User: The target is the polyhydroxyalkanoic acid system protein from Sphingomonadales.

Target sequence: MRIAIPHELTREEVRRRMAGSSDQLKDYVPGGMADVETDWPNEDRMRLSVAAMGQEVTGHVDIEDAQVVFNVTLPPALSFFGPMIEKAIHKGGTKMLDHRSGRVAED

Starting nanobody: EVQLVESGGGLVQPGRSLTLSCAASGSITDDDTFGWYRQAPGKQRELVAAIHGSSTYYADSVKGRFTISRDNAKNSIYLQMNSLRPEDTALYYCARHEFGEYITVYWGQGTQVTVSS

Predicted starting complex, target first:
Amino acid sequence: MRIAIPHELTREEVRRRMAGSSDQLKDYVPGGMADVETDWPNEDRMRLSVAAMGQEVTGHVDIEDAQVVFNVTLPPALSFFGPMIEKAIHKGGTKMLDHRSGRVAED
Amino acid sequence: EVQLVESGGGLVQPGRSLTLSCAASGSITDDDTFGWYRQAPGKQRELVAAIHGSSTYYADSVKGRFTISRDNAKNSIYLQMNSLRPEDTALYYCARHEFGEYITVYWGQGTQVTVSS
């Protein structure tokens, strides 16, 4: 599964936001409580592993000049939810990477 | 405010059948995504079956034996379990999945299924 999310930020700002939001990945696992592990093999790639309820999602996120690209492998049980998970990640990622986020007191 | 109540569990011999029911407190539609999960002693909870619209999913361990169905008029989800085996012994949970900016899952309290001679 590949999801590209446009951004208008610097790579450094994207990296900062991604590092601060990595625990939110658990919110995309239908089934509840999840263990989230991330690391950074380099400054432009975050590897991820999300494990819950016998399911494991693995992959990586690449930071590019104008977009962030999620590349994730869904186990068979989660593939049924794939289209809905993709839509949720795109919506949540778009909000997280919005350069205007945080300047409105609606949170 | 969403409540799910499972029923139909019990003690049965191997090879027998059971039907689990899940009553939802509110209206359900074809856009809702429901699942049956189970948790055996000492194991993590696992997805057994799911339904969205006319699409269904089954774990490999239950394919051909279990059938999920939905009755919108009765606000109910069912799991027909045939050819039960001892390894099907678990606490079975109904779940309603809501997909927005993130995924919210509403759980029932569970109904016990025990398959033993």

Every structure and binding outcome discussed here is a computational prediction, not a measurement.

With each chain numbered sequentially, how does a candidate with the CDR3 replacements Phe99Met, Glu101Ala, Tyr102Ile and Ile103Leu fare?

Reply: Predicted affinity is lower than the starting design's. Originally, Phe99 meets target Phe81 and Met84, Glu101 forms a salt bridge with target Lys95, Tyr102 touches target Asp27, and Ile103 nestles against target Tyr28, Pro30 and Ile85. Alanine cannot keep that bridge, but without a reliable pose the cause stays open.

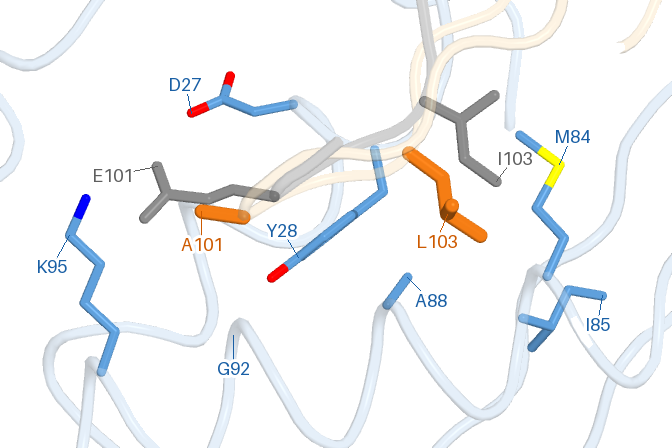
Ile103Leu and Glu101Ala near target Tyr28, Ile85 and Lys95, with old side chains gray, new ones orange and target residues blue. Only one of the repeated predictions is pictured each time, with dashes for its possible hydrogen bonds; some don't hold up in repeat predictions, and the text doesn't count them.

User: What about Tyr57Arg in CDR2 with Phe99Trp?

Reply: Computed binding goes down. In the starting design, still the incumbent, Tyr57 lies against target Ala77 and Phe80. The candidate's placement is uncertain, but arginine may suit that nonpolar patch poorly, or tryptophan may crowd target Phe81 and Met84.

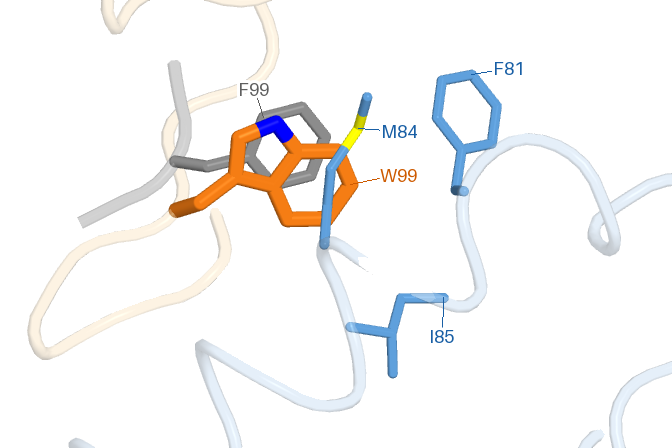
Phe99Trp beside target Phe81, Met84 and Ile85.

User: And Ser55Thr with Tyr57Pro?

Reply: This candidate ranks lower. Both original CDR2 residues touch target Phe80, and the new contacts cannot be read with confidence. Proline removes an aromatic ring and restricts the backbone, either of which could disturb the fit.

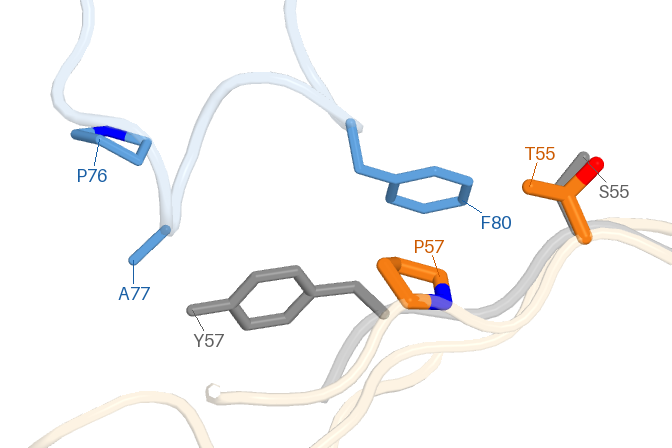
Tyr57Pro and Ser55Thr near target Pro76, Ala77 and Phe80.

User: What do Ser54Gly in CDR2 and Thr104Ile in CDR3 do?

Reply: Predicted affinity is about the same, so the incumbent stays. Neither position engages the target consistently, before or after, which may explain the tolerance. Binder Tyr37 and His97 lose touch with target Gly31 and Pro30, respectively, at no evident cost.

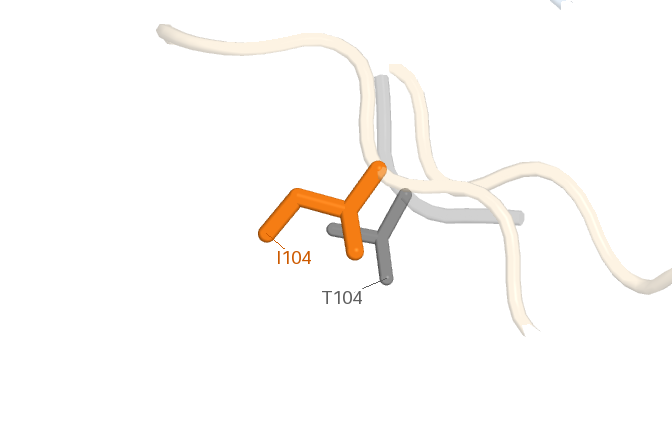
Thr104Ile, with no target residue close enough to draw.

User: How about Thr33Tyr in CDR1 with Thr104Leu?

Reply: Computed binding goes up, making this the incumbent. Thr33 reaches only target Phe81, whereas tyrosine spans target Phe80, Phe81 and Met84. Binder His97 and Ile103 also pick up target Met84, while Phe99 trades target Phe81 for Lys87. A broad ring covering this hydrophobic helix face plausibly explains the gain, since Leu104 makes no lasting contact, though neither replacement is tested alone.

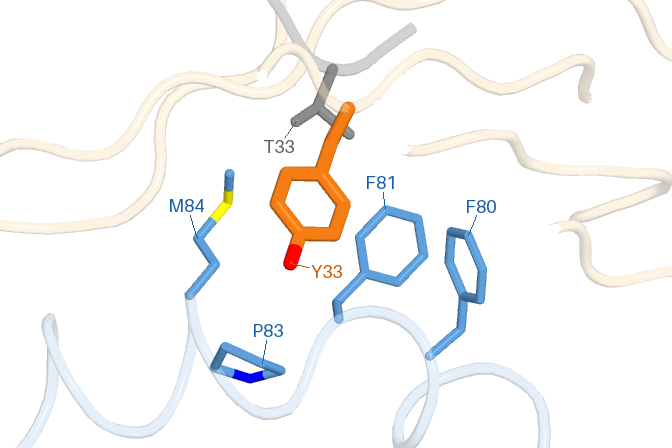
Thr33Tyr beside target Phe80, Phe81 and Met84.

User: What happens with Tyr33Pro and Tyr102Arg?

Reply: The pair is expected to reduce affinity. Pro33 keeps target Phe81 and Met84 but misses Phe80, and Arg102 keeps target Tyr28 but misses Asp27. The nanobody also shifts: its framework Gln44 loses a hydrogen bond to the backbone of target Gly54, and its Leu47 leaves target Phe81. New contacts from binder Arg45 and His52 apparently do not compensate.

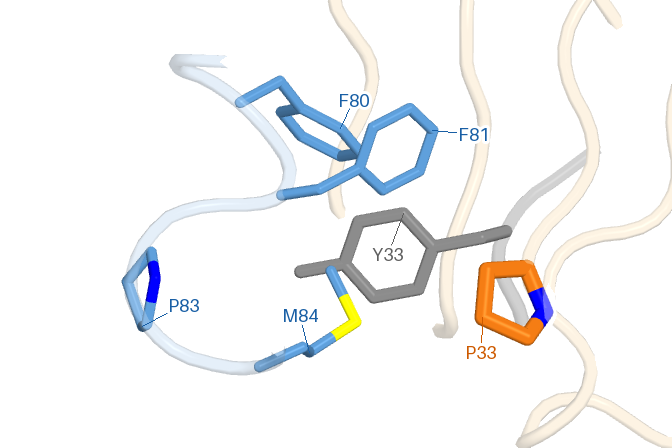
Tyr33Pro near target Phe80, Phe81 and Met84.

User: Suppose the replacements are Ala50Leu, Tyr57Phe, Tyr102Asn and Ile103Thr?

Reply: Predicted affinity is far lower, and no dependable pose emerges. In the incumbent, Ala50 and Tyr57 in CDR2 adjoin target Phe80, Tyr102 meets target Asp27 and Tyr28, and Ile103 sits among target Pro30, Met84, Ile85 and Ala88. Leucine might overfill the space at 50, or polar threonine might serve the greasy site at 103 poorly.

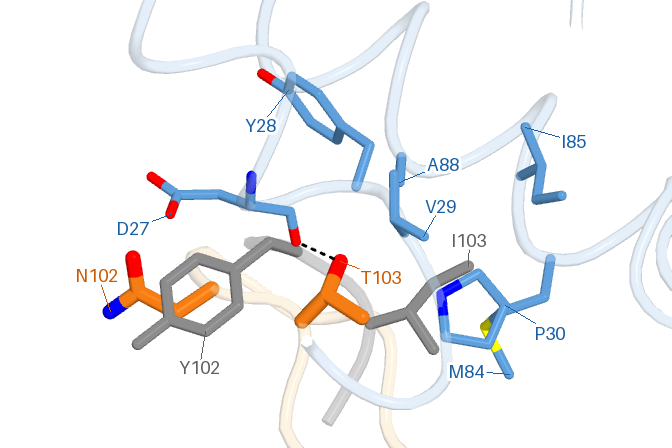
Ile103Thr and Tyr102Asn near target Asp27, Tyr28, Pro30 and Ile85.

User: And Tyr33Ile, Ala50Ile, Ile51Met and Glu98Trp together?

Reply: Computed binding goes down sharply. Binder Ile51 and Glu98 only graze the target in the incumbent, whereas Tyr33 and Ala50 both rest against target Phe80. The candidate cannot be placed reliably, so a missing ring at 33 and crowding at 50 are only possible explanations.

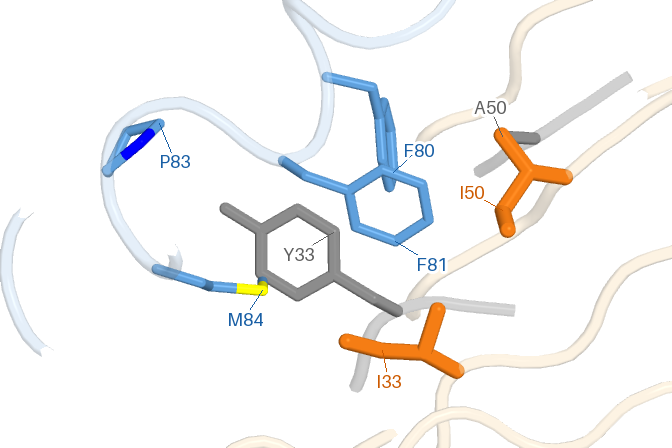
Tyr33Ile and Ala50Ile beside target Phe80, Phe81 and Met84.

User: What comes of His97Tyr with Tyr102Gly?

Reply: It ranks about level with the incumbent and is not carried forward. His97 touches target Phe81 and Met84, while Tyr97 touches target Pro30 and Phe81. Gly102 merely brushes target Asp27 and Tyr28, where tyrosine makes fuller contact. The ring at 102 may be dispensable, unless the replacements offset each other.

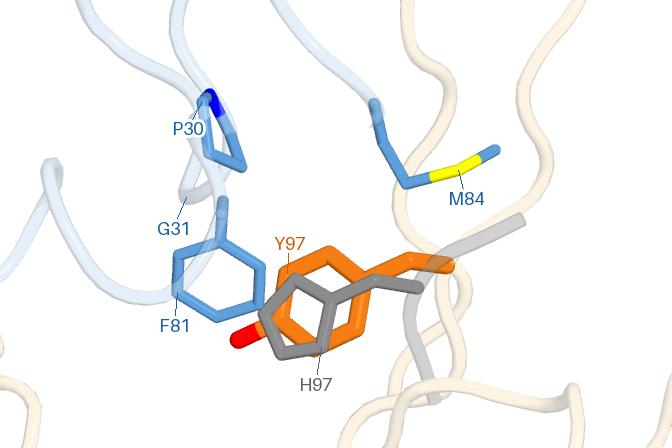
His97Tyr near target Pro30, Phe81 and Met84.

User: How do Ser55Gly, Phe99Ile, Gly100Thr and Glu101Tyr fare?

Reply: They are expected to enhance affinity, and all enter the incumbent. Tyr101 gives up the salt bridge but lies along target Lys91, Gly92 and Lys95, with its backbone hydrogen-bonded to target Tyr28. Ile99 keeps target Lys87 and Ala88 and adds Met84. Binder Gly55 and Thr100 make only glancing contact. Lysine's long hydrocarbon stem can support an aromatic ring, so broader packing may outweigh the lost charge pair, though the credit belongs to the group.

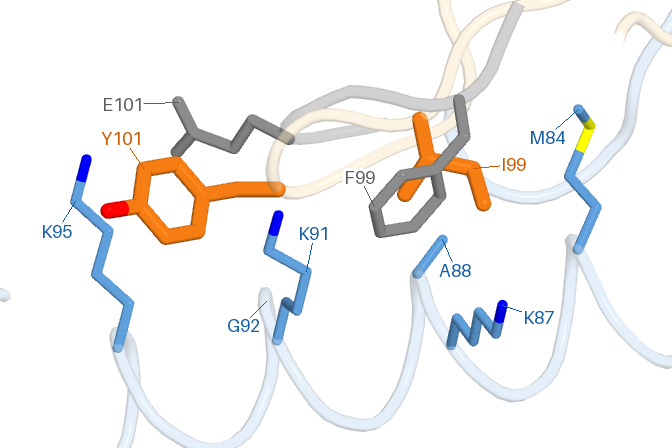
Glu101Tyr and Phe99Ile near target Met84, Ala88, Lys91 and Lys95.

User: What about Ala50Tyr with Tyr57Arg?

Reply: This candidate ranks far lower. The incumbent's Ala50 tucks against target Phe80 and Phe81, and its Tyr57 covers target Ala77 and Phe80. There is no trustworthy new pose, but added bulk at 50 or charge at 57 could spoil that nonpolar fit.

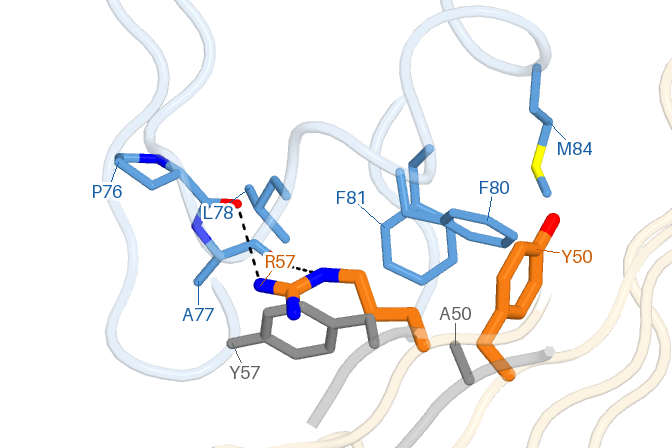
Tyr57Arg and Ala50Tyr near target Ala77, Phe80 and Phe81.

User: What if Ile99Phe and Tyr101Glu restore those starting residues?

Reply: Predicted affinity is lower. Phe99 meets the same target residues as isoleucine. Glu101 regains the salt bridge with target Lys95 but loses the backbone hydrogen bond to target Tyr28, and binder Tyr37 leaves target Gly31. This reversal supports Ile99 and Tyr101 as a pair without separating their contributions.

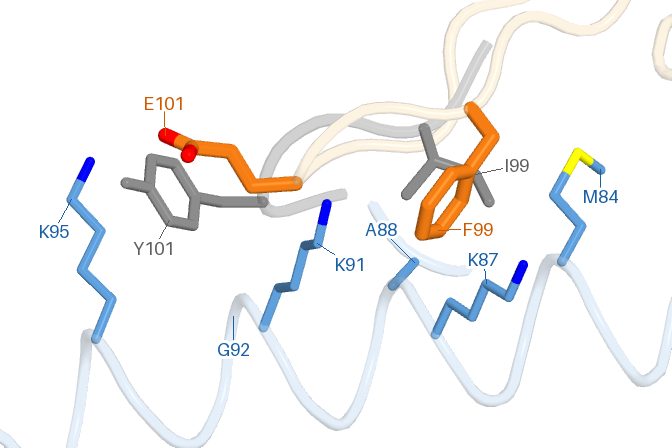
Tyr101Glu and Ile99Phe beside target Met84, Lys91 and Lys95.

User: And Tyr102Ser with Leu104Thr?

Reply: This ranks higher and becomes the incumbent. Serine still touches target Asp27 and Tyr28, and binder position 104 remains without a stable partner. Nearby, Ile103 gains target Ala88 while Tyr101 loses target Gly92. A smaller residue at 102 might let the loop settle more comfortably, but these modest differences do not clearly explain the gain.

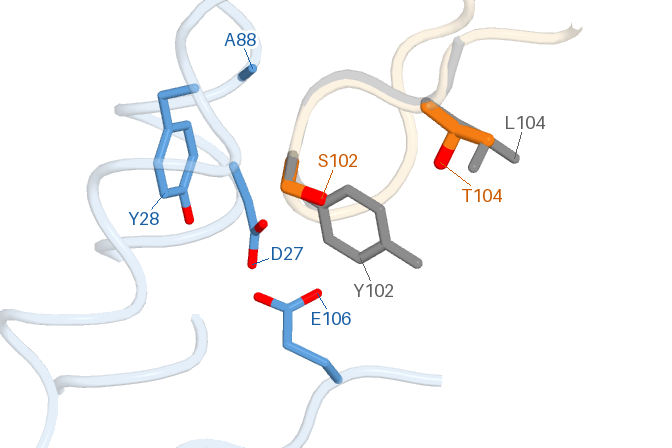
Tyr102Ser and Leu104Thr with target Asp27, Tyr28, Ala88 and Glu106.

User: What follows from His97Thr, Ile99Val, Tyr101Ser and Ile103Gln?

Reply: Computed binding goes down steeply, with no credible placement. The incumbent's residues here cover the target helix from Phe81 to Lys95, and Ile103 also shares a backbone-to-backbone hydrogen bond with target Asp27. Shrinking the side chains at 97, 99 and 101 while making 103 polar probably strips away much of CDR3's packing.

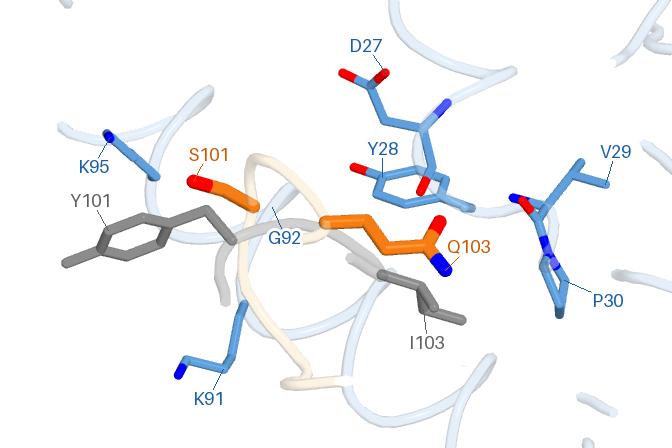
Ile103Gln and Tyr101Ser near target Asp27, Tyr28, Pro30 and Lys95.

User: How does Tyr33Leu with Ala50Ile do?

Reply: Predicted affinity is much lower. Tyr33 and Ala50 both meet target Phe80 and Phe81 in the incumbent, while the candidate's contacts are unresolved. Both newcomers are hydrophobic, which suggests that this patch needs a particular size and shape as well as nonpolar surface.

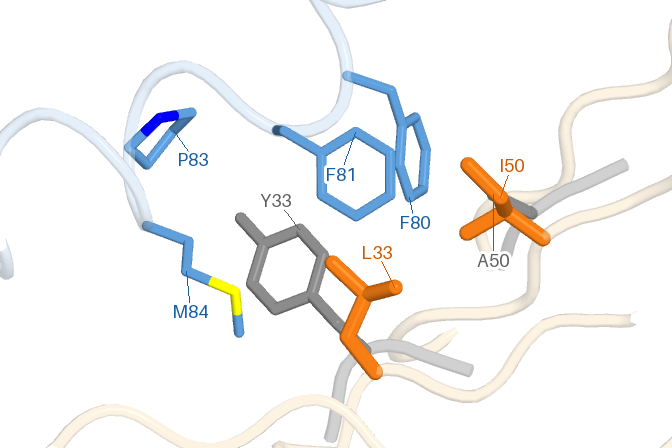
Tyr33Leu and Ala50Ile beside target Phe80, Phe81 and Met84.

User: What about Tyr33Thr, Gly55Asp, Tyr101Val and Ser102Asn?

Reply: The combination is expected to reduce affinity greatly. Thr33 no longer reaches target Phe80, and Asp55 brings a charge against that ring. Val101 keeps the backbone hydrogen bond to target Tyr28 but loses target Lys91 and Lys95, while Asn102 retains serine's partners. Lost aromatic coverage is a reasonable explanation, though no single replacement can be blamed.

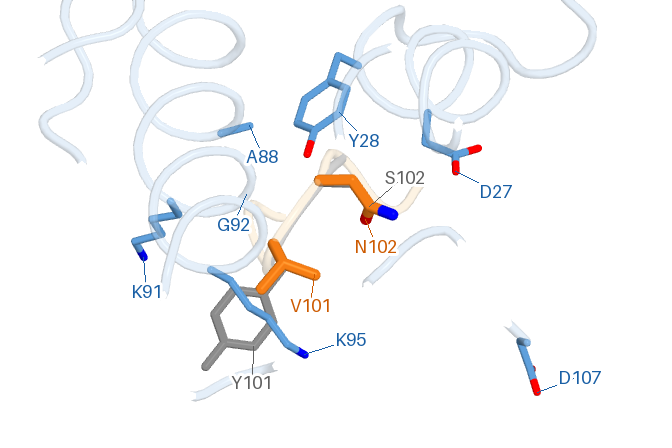
Tyr101Val and Ser102Asn near target Asp27, Tyr28, Lys91 and Lys95.

User: And Tyr33Phe with Ser102Asn?

Reply: It ranks far lower, which the contacts do not explain. Phe33 still spans target Phe80, Phe81 and Met84, Asn102 still meets target Asp27 and Tyr28, and Tyr101 even regains target Gly92. The hydroxyl of Tyr33 may matter, asparagine may be unfavorable at 102, or both.

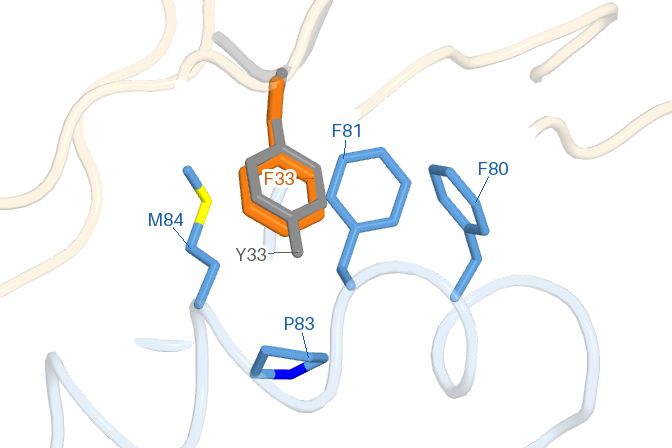
Tyr33Phe beside target Phe80, Phe81 and Met84.

User: What do Thr100Tyr and Ile103Tyr do?

Reply: Computed binding goes down by a wide margin. Tyr100 gains a backbone hydrogen bond to target Lys91, but Tyr103 loses the one to target Asp27, along with contact to target Pro30 and Ile85. Binder Ile99 also lets go of target Met84, and Tyr101 of target Tyr28 and Lys91. The ring at 103 may be too large for isoleucine's niche, displacing its neighbors.

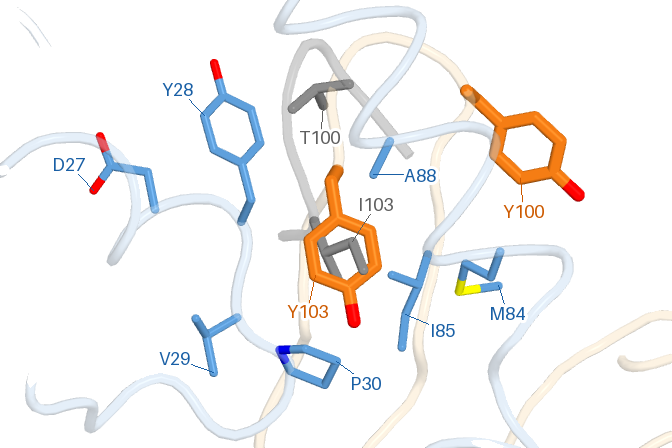
Ile103Tyr and Thr100Tyr with target Asp27, Tyr28, Pro30 and Ile85.

User: How about Tyr33Pro with Ile99Phe?

Reply: Predicted affinity is far lower. Pro33 retains only target Met84, and Phe99 moves from target Lys87 and Ala88 toward Phe81 and Ile85. As in the earlier Pro33 candidate, the nanobody repositions, separating its Gln44 from target Gly54 and its Leu47 from target Phe81. That recurrence suggests proline at 33 unsettles the wider interface.

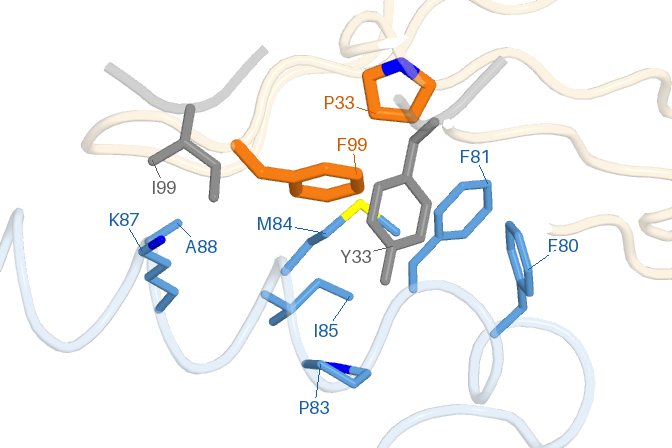
Ile99Phe and Tyr33Pro near target Phe80, Phe81, Met84 and Ile85.

User: Which design ranks highest overall?

Reply: The incumbent formed by Tyr102Ser and Leu104Thr. It ranks far higher than the start, and its predicted interface is moderately confident. It carries Thr33Tyr, Ser55Gly, Phe99Ile, Gly100Thr, Glu101Tyr and Tyr102Ser, with position 104 back to threonine.

Final sequence: EVQLVESGGGLVQPGRSLTLSCAASGSITDDDYFGWYRQAPGKQRELVAAIHGSGTYYADSVKGRFTISRDNAKNSIYLQMNSLRPEDTALYYCARHEITYSITVYWGQGTQVTVSS

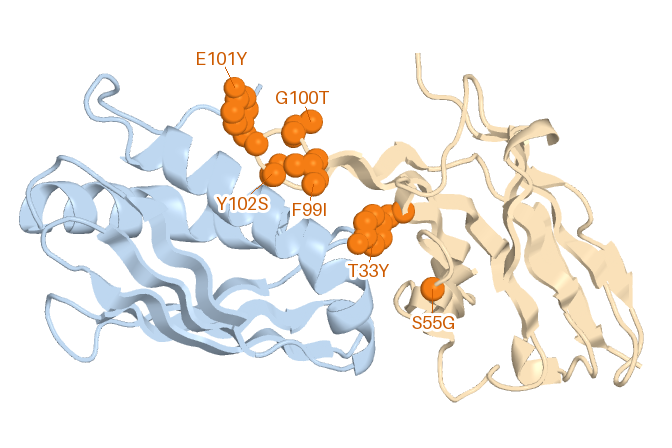
The whole final complex, with the target pale blue, the binder pale orange and side chains that differ from the start as orange spheres.

User: What does this target want from a binder?

Reply: The predictions favor closely fitted coverage of the hydrophobic patch at target Phe80, Phe81 and Met84. The binder supplies tyrosine at 33, a small alanine at 50 and an aromatic Tyr57, supported by Leu47, His52 and His97. In CDR3, they favor branched hydrophobic isoleucines at 99 and 103, tyrosine at 101 along target Lys91 and Lys95, and a small serine at 102, with the loop's backbone hydrogen-bonded to target Asp27 and Tyr28. Framework Tyr37, Gln44 and Trp107 complete the interface at target Gly31, Met53 and Gly54.

The predictions disfavor candidates that replace binder Tyr33, enlarge 50, put arginine or proline at 57, place asparagine at 102, or make 103 polar or bulky. Because the replacements always come in combination, each preference at a single position remains an inference.